Shaping a nanobody against a minor tail protein

The nanobody covers a helical stretch of the minor tail protein that runs from acidic side chains to a hydrophobic patch, flanked by a loop and the target's C-terminal tail. All structures and binding outcomes described here are computed rather than measured.

Target sequence: MTHPDTDPDNPVNAMNGDEFPLPAVLTVLVGSNDRPFCTLGNLYRILGFLLKDRSVDPDDPDARGIPRAELIDEAIDVCRPWIVKQRPDLAVVAKTRATTDTGILSWIAEQESRFGATVTLAPLPKGGSK

Starting nanobody: EVQVVESGGGLVQPGGSLRLSCAASGFPSTIRIWYMAWYRQAPGNQHERVAIIFGNGKAFYRDSVKGRFTISRDNAKNTGYLQMNSLKSEDTAVYYCATETYDPLDFDNWYKYWGQGTQVTVSS

Backbone model:
Amino acid sequence: MTHPDTDPDNPVNAMNGDEFPLPAVLTVLVGSNDRPFCTLGNLYRILGFLLKDRSVDPDDPDARGIPRAELIDEAIDVCRPWIVKQRPDLAVVAKTRATTDTGILSWIAEQESRFGATVTLAPLPKGGSK
Amino acid sequence: EVQVVESGGGLVQPGGSLRLSCAASGFPSTIRIWYMAWYRQAPGNQHERVAIIFGNGKAFYRDSVKGRFTISRDNAKNTGYLQMNSLKSEDTAVYYCATETYDPLDFDNWYKYWGQGTQVTVSS
């Protein structure tokens, strides 16, 4: 009864979801900045979307130029459990043992056949102040 | 109850040093710190972020304090520090610690906490 797409407690039922390639989602789930399964552009897009309501430093003019690349693995760690909450079926995906580009592409294709080519995700909830 | 308390402020001559502490307590064991940051506000000015440190240890600084201030964390004590060296009169302000936390088991539990501030005065 509680399929992720129809679960009223699933955040993706909110009206602000967007669609992402499965390899970008897999990079957050079982990859890293040093082991992406997608372009860096797609990795930055999914992390930027999931964290869009979280201010690192939007109002600090001295923070201009802080490279987001230095925070990618921290962003991955924060976003990983949020993706699992939205798509608990993806929690079964194990880290690939493949070490070559061809092996990684084959593993990605296998996951795409299991889970589809894209994933719809909502961003993390807005934070509060106390 | 989560509390954030600053300490270590005071009066110091130009060129001197101070170390501010930010003690965070009252977190359940599932809570993770997204960042700890120091802000300051002088009379008549808007507040500004001075330094920020993320959970992975990466730190970022306002240009006017780079090379003089160092932010650090002691993970075992949930305490952050701001070492302030080569202090100038322009560093005079109330310094505030902010900590943003999240619970990976409950994303509605994601809050930013502020201390009440500690005064730093740099004057001869």

Residues are numbered sequentially along each chain, not by an antibody scheme. At the start, the binder's CDR2 loop lies against target Val56, Glu70, Leu71 and Glu74, and CDR1 reaches target Glu74 and Val78. CDR3 covers target Val78, Pro81 and Trp82 and follows the tail from Leu124 to Lys130. Each variant is built from, and compared with, the best design so far, called the reference. Substitutions are always in the binder.

1. Tyr111Ala/Lys112Gln is predicted to bind more weakly. In the reference, CDR3 Tyr111 rests on target Gly128, while binder Lys112 forms backbone-to-backbone hydrogen bonds with target Gly128 and Lys130. The variant cannot be placed reliably, so its contacts are unknown. Removing the ring may loosen the pairing with the tail, but neither substitution can be blamed alone.

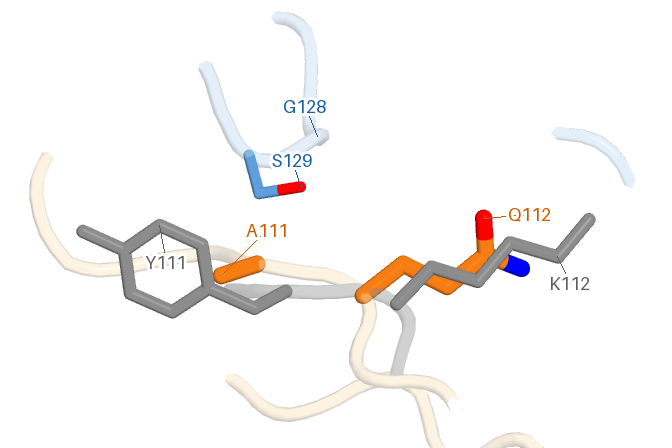
Tyr111Ala/Lys112Gln near target Gly128 and Ser129, with old side chains gray, new ones orange and target residues blue. Dashes in these pictures mark polar contacts in a single prediction; the discussion ignores those that don't recur across predictions.

2. Gly55Ala leaves predicted affinity essentially unchanged. Glycine and alanine both just graze target Glu74 from CDR2, and binder Trp34 picks up a contact with target Arg54. There seems to be room for a methyl group but little for it to do, and the reference keeps glycine.

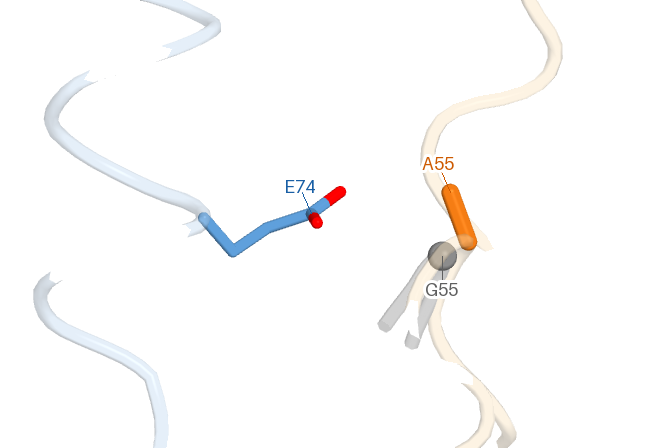
Gly55Ala beside target Glu74.

3. With Phe54Arg/Lys112Ser, predicted binding is weaker. The CDR2 phenylalanine sits against target Val56 and Leu71, hydrophobic partners that would probably suit a charged arginine poorly. However, the variant has no dependable binding pose, and it also changes binder Lys112 alongside the target's tail, so the cause remains uncertain.

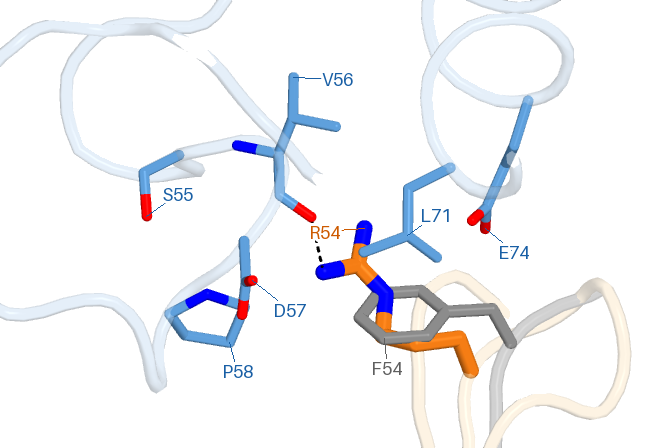
Phe54Arg among target Ser55, Val56, Asp57, Pro58, Leu71 and Glu74.

4. Trp110Lys sharply decreases predicted affinity. In CDR3, the tryptophan lies against target Arg54, Val78 and Leu124, and its backbone hydrogen-bonds to that of target Gly128. No trustworthy placement emerges for the variant. Lysine probably cannot replace a broad ring that spans loop, helix and tail, and its positive charge may be unwelcome beside target Arg54.

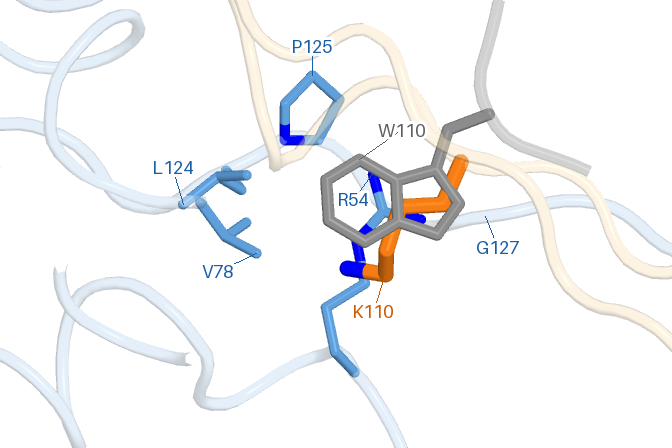
Trp110Lys, with the variant laid onto the earlier design's pose, near target Arg54, Val78 and Leu124.

5. Asn56Arg is predicted to bind more tightly. The CDR2 asparagine touches target Glu74 and makes a backbone hydrogen bond to it. Arginine preserves both interactions, reaches target Asp73 and forms a salt bridge with target Asp77. A long, positive side chain appears well matched to this acidic helix face, even though binder Lys112 loses its backbone bond to target Gly128. This variant becomes the reference.

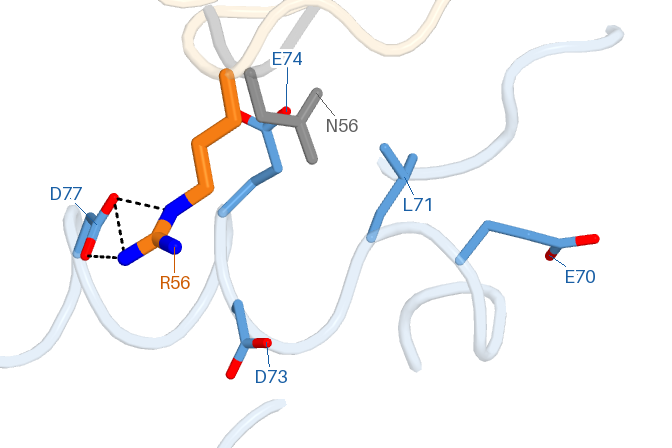
Asn56Arg beside target Asp73, Glu74 and Asp77.

6. Asn109Asp/Tyr111Ser is inferior by the score. Neither asparagine nor aspartate at CDR3 position 109 keeps steady contact with the target. Binder Tyr111 lies against target Gly128 and Lys130, whereas serine only brushes Gly128. Lost packing on the tail is a plausible cause, despite a new contact between binder Trp34 and target Ala75, but the added negative charge could also contribute.

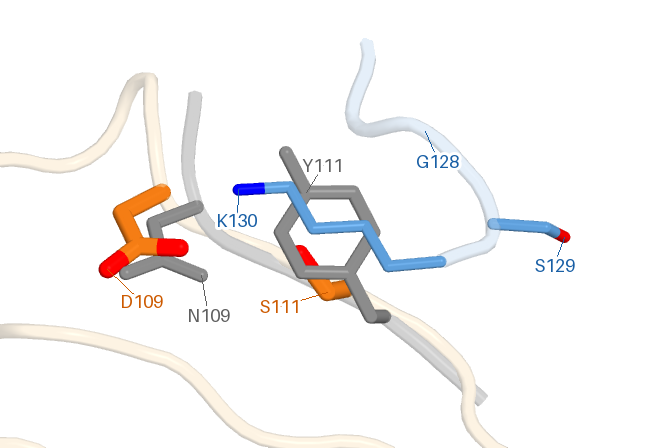
Asn109Asp/Tyr111Ser with target Gly128, Ser129 and Lys130.

7. Predicted affinity decreases with Gly55Arg/Arg56Asn, which shifts the arginine along CDR2. Binder Arg55 forms a salt bridge with target Glu74, replacing the backbone hydrogen bond that glycine makes in this reference. Binder Asn56 only skims target Glu70 and Glu74, and the bridge to target Asp77 disappears. Although binder Lys112 regains its bond to target Gly128, the result suggests that the placement of the positive charge matters.

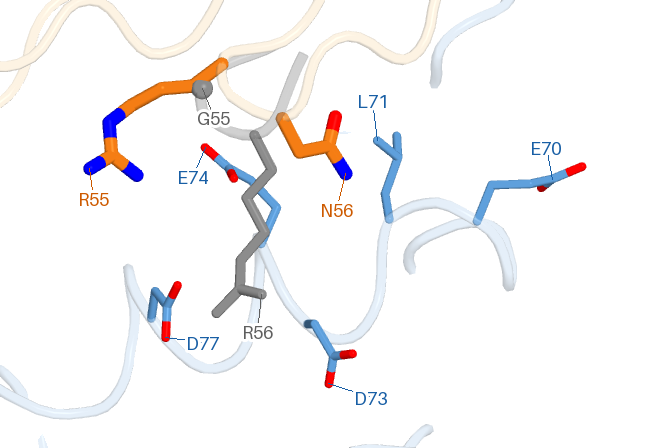
Gly55Arg/Arg56Asn facing target Glu70, Asp73, Glu74 and Asp77.

8. Tyr35Phe is predicted to be harmless, with no clear gain. The CDR1 tyrosine makes only glancing contact with target Pro61, and phenylalanine does much the same with target Ser55. The hydroxyl appears to contribute little here, and the reference stays as it is.

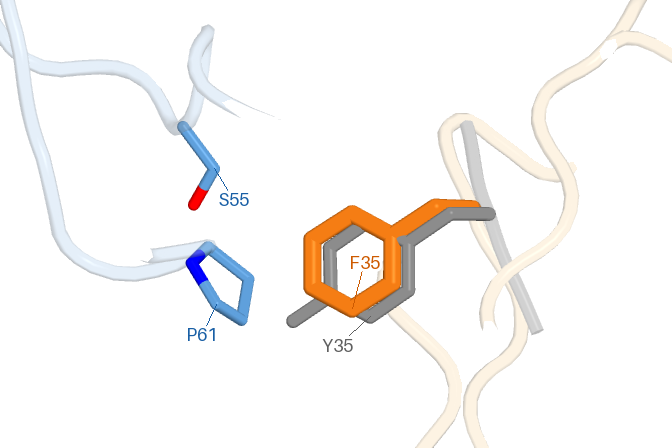
Tyr35Phe near target Ser55 and Pro61.

9. For Phe60Tyr, predicted binding is much weaker. This CDR2 phenylalanine contacts target Pro58, Glu70 and Leu71, but tyrosine retains only Glu70. Binder Arg49 also loses its packing against target Asp59, as does binder Lys58 against target Glu70. A hydroxyl is costly to bury without a partner, and accommodating it may displace this part of the interface.

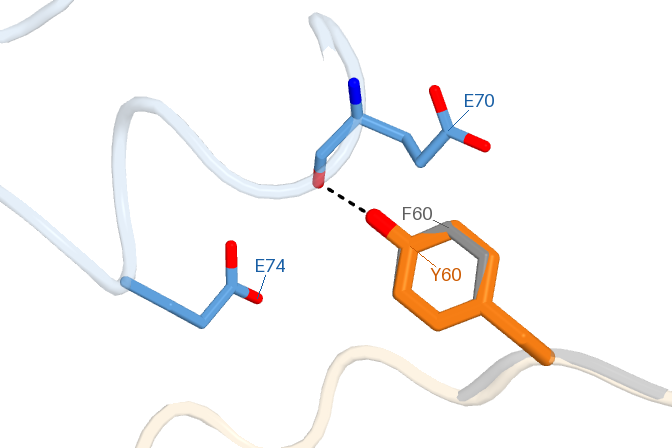
Phe60Tyr near target Glu70 and Glu74, with the old binder laid onto the new pose.

10. Pro28Ser/Phe107Tyr increases predicted affinity. CDR1 position 28 has no lasting target contact before or after. In CDR3, tyrosine keeps the phenylalanine's contacts with target Pro81, Trp82, Leu124 and Pro125, and adds a hydrogen bond to the backbone of target Val78. That bond is an attractive explanation, although this pair alone cannot assign the credit. Both substitutions enter the reference, in which binder Tyr35 and Phe54 gain contact with target Val56, while binder Arg49 loses its salt bridge to target Asp59.

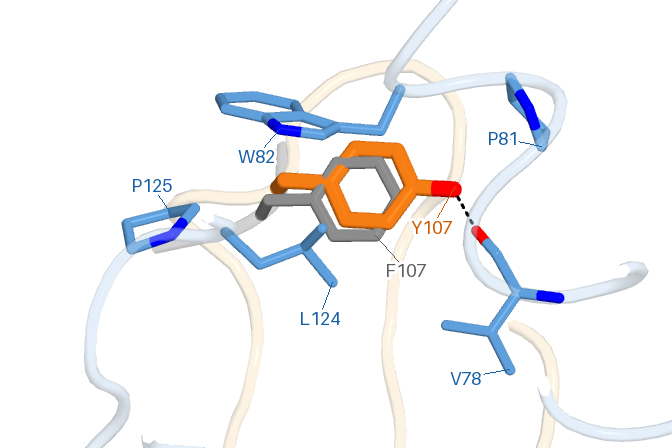
Phe107Tyr among target Val78, Pro81, Trp82, Leu124 and Pro125.

11. Pro104Phe is predicted to be harmful. Both residues sit against target Pro81, so the contacts do not explain the difference. Proline restricts the backbone, and one possibility is that it helps hold CDR3 in a shape that fits the target.

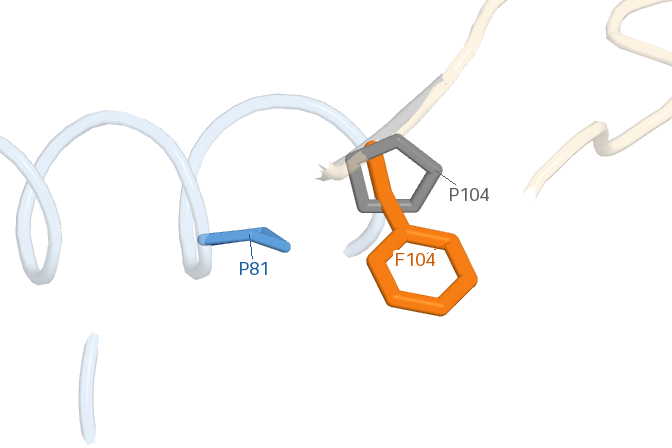
Pro104Phe beside target Pro81.

12. Phe54Val is predicted to bind far more weakly. The CDR2 ring reaches target Val56, Leu71 and Glu74, while the shorter valine reaches only Glu74. Binder Tyr35 also parts from target Val56, and a new salt bridge between binder Arg56 and target Asp73 does not compensate. Hydrophobic character alone seems insufficient: the side chain probably needs enough reach to span the target's loop and helix.

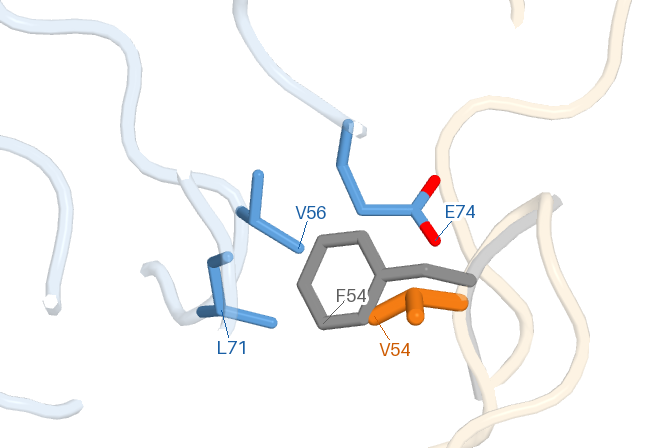
Phe54Val with target Val56, Leu71 and Glu74.

13. Tyr35Phe, made on the current reference, again leaves predicted binding about the same. This time the CDR1 tyrosine starts against target Val56. Phenylalanine holds no steady contact, and binder Phe54 loses target Val56 too. These particular contacts appear dispensable, and the reference retains tyrosine.

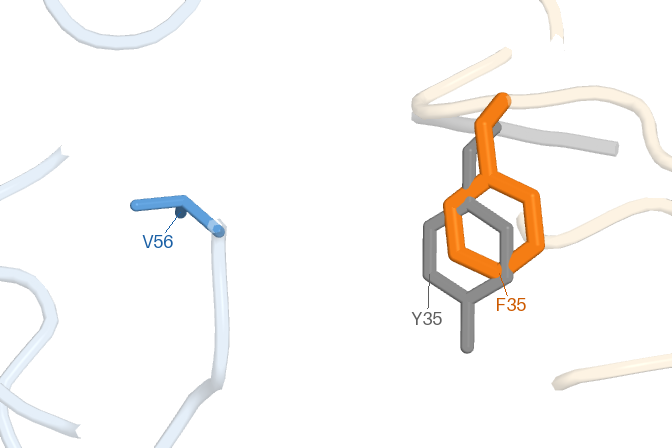
Tyr35Phe near target Val56.

14. With Tyr107Trp, predicted affinity decreases. The larger CDR3 ring still covers target Pro81, Trp82, Leu124 and Pro125 and extends to Lys85, but the hydrogen bond to the target's Val78 backbone is gone. Binder Tyr35 meanwhile shifts from target Val56 to Pro58. Extra surface apparently does not replace a well-placed polar interaction.

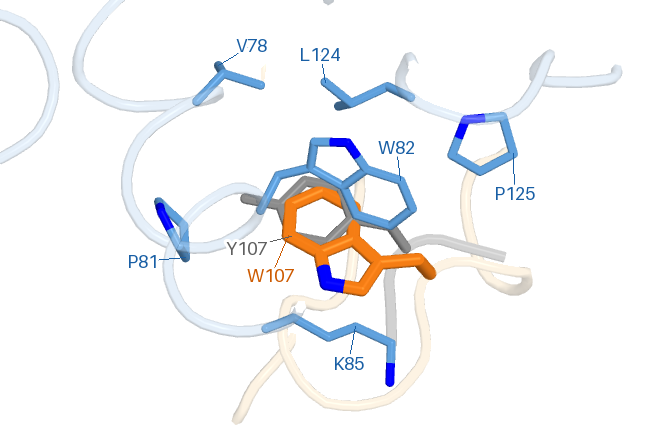
Tyr107Trp among target Val78, Pro81, Trp82, Lys85, Leu124 and Pro125.

15. Tyr107Phe weakens predicted binding. The ring keeps the same packing partners but cannot hydrogen-bond to target Val78, and a contact gained between binder Phe60 and target Glu70 does not make up for it. Because binder Ser28 remains, this reversal isolates the tyrosine hydroxyl and supports the inference that its bond contributes to the gain in variant 10.

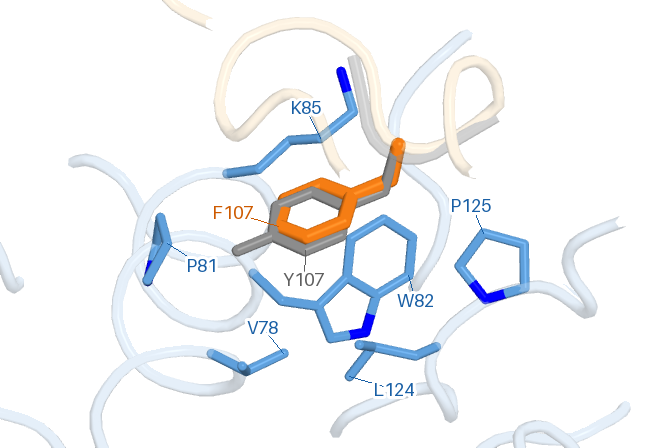
Tyr107Phe with target Val78, Pro81, Trp82, Leu124 and Pro125.

16. Lys112Asp is inferior to the reference by the score. The CDR3 lysine by now has no persistent target contact, whereas aspartate makes a backbone hydrogen bond to target Lys130. Elsewhere, binder Tyr35 and Phe54 leave target Val56, binder Tyr35 and Ile52 meet target Pro58, and binder Arg49 bridges to target Asp59. These contacts offer no clear explanation, though reversing the charge may be unfavorable against a largely acidic site.

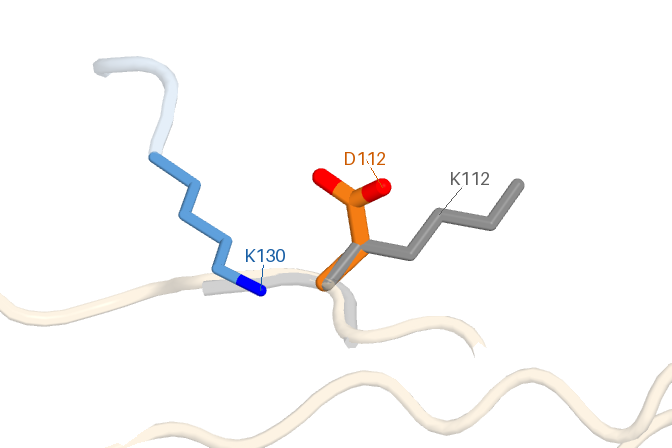
Lys112Asp near target Lys130, with the old binder laid onto the new pose.

17. With Trp34Leu, predicted binding is stronger. The CDR1 tryptophan rests on target Val78, whereas leucine lies against target Val56. Binder Tyr35 moves from target Val56 to Pro58, and binder Arg49, in the framework, gains packing and a salt bridge with target Asp59. Binder Phe54 loses target Val56, and binder Gly55 its backbone bond to target Glu74. The smaller side chain may let the binder settle better against the target's loop. This variant becomes the reference.

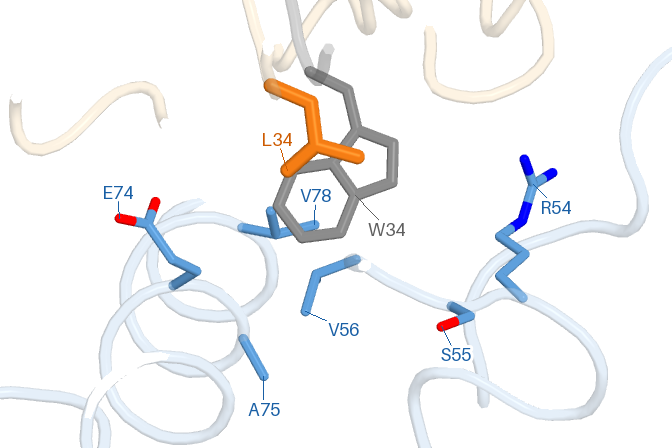
Trp34Leu among target Arg54, Val56, Glu74 and Val78.

The best design overall carries Pro28Ser/Trp34Leu/Asn56Arg/Phe107Tyr. It is predicted to bind far more tightly than the starting nanobody, and its interface is modelled with confidence.

Final nanobody: EVQVVESGGGLVQPGGSLRLSCAASGFSSTIRILYMAWYRQAPGNQHERVAIIFGRGKAFYRDSVKGRFTISRDNAKNTGYLQMNSLKSEDTAVYYCATETYDPLDYDNWYKYWGQGTQVTVSS

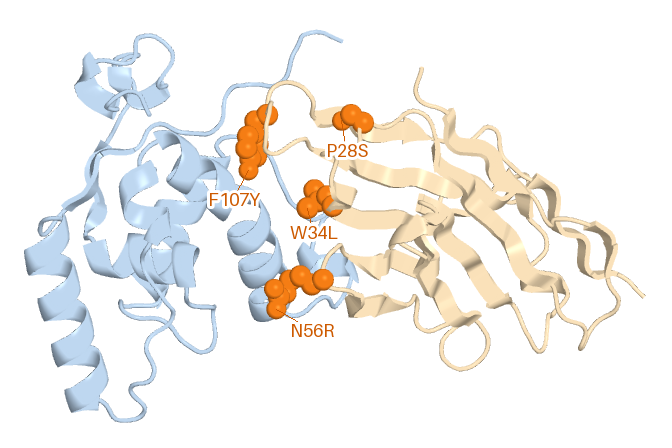
The whole final complex, with the target pale blue, the binder pale orange and the side chains of Pro28Ser/Trp34Leu/Asn56Arg/Phe107Tyr as orange spheres.

Against this target, the predictions favor aromatic packing supported by precisely placed polar groups. In CDR2, that means phenylalanines at 54 and 60, covering the region around target Ile66, Glu70 and Leu71, and arginine at 56 to pair with target Asp77. In CDR3, they favor tryptophan at 110 against target Arg54, Val78 and Leu124, proline at 104 against target Pro81, and tyrosine at 107, which both covers the hydrophobic patch and bonds to the target's Val78 backbone. In CDR1, leucine is preferred to tryptophan at 34, with framework Tyr39 and Arg49 engaging target Asp59 in the resulting model.

The predictions argue most strongly against shrinking binder Phe54, adding a hydroxyl to Phe60 or replacing Trp110 with lysine. They also disfavor aspartate at binder position 112 and, on evidence from paired substitutions only, small residues at 111. Alanine at binder position 55 and phenylalanine at 35 are tolerated but bring no predicted benefit.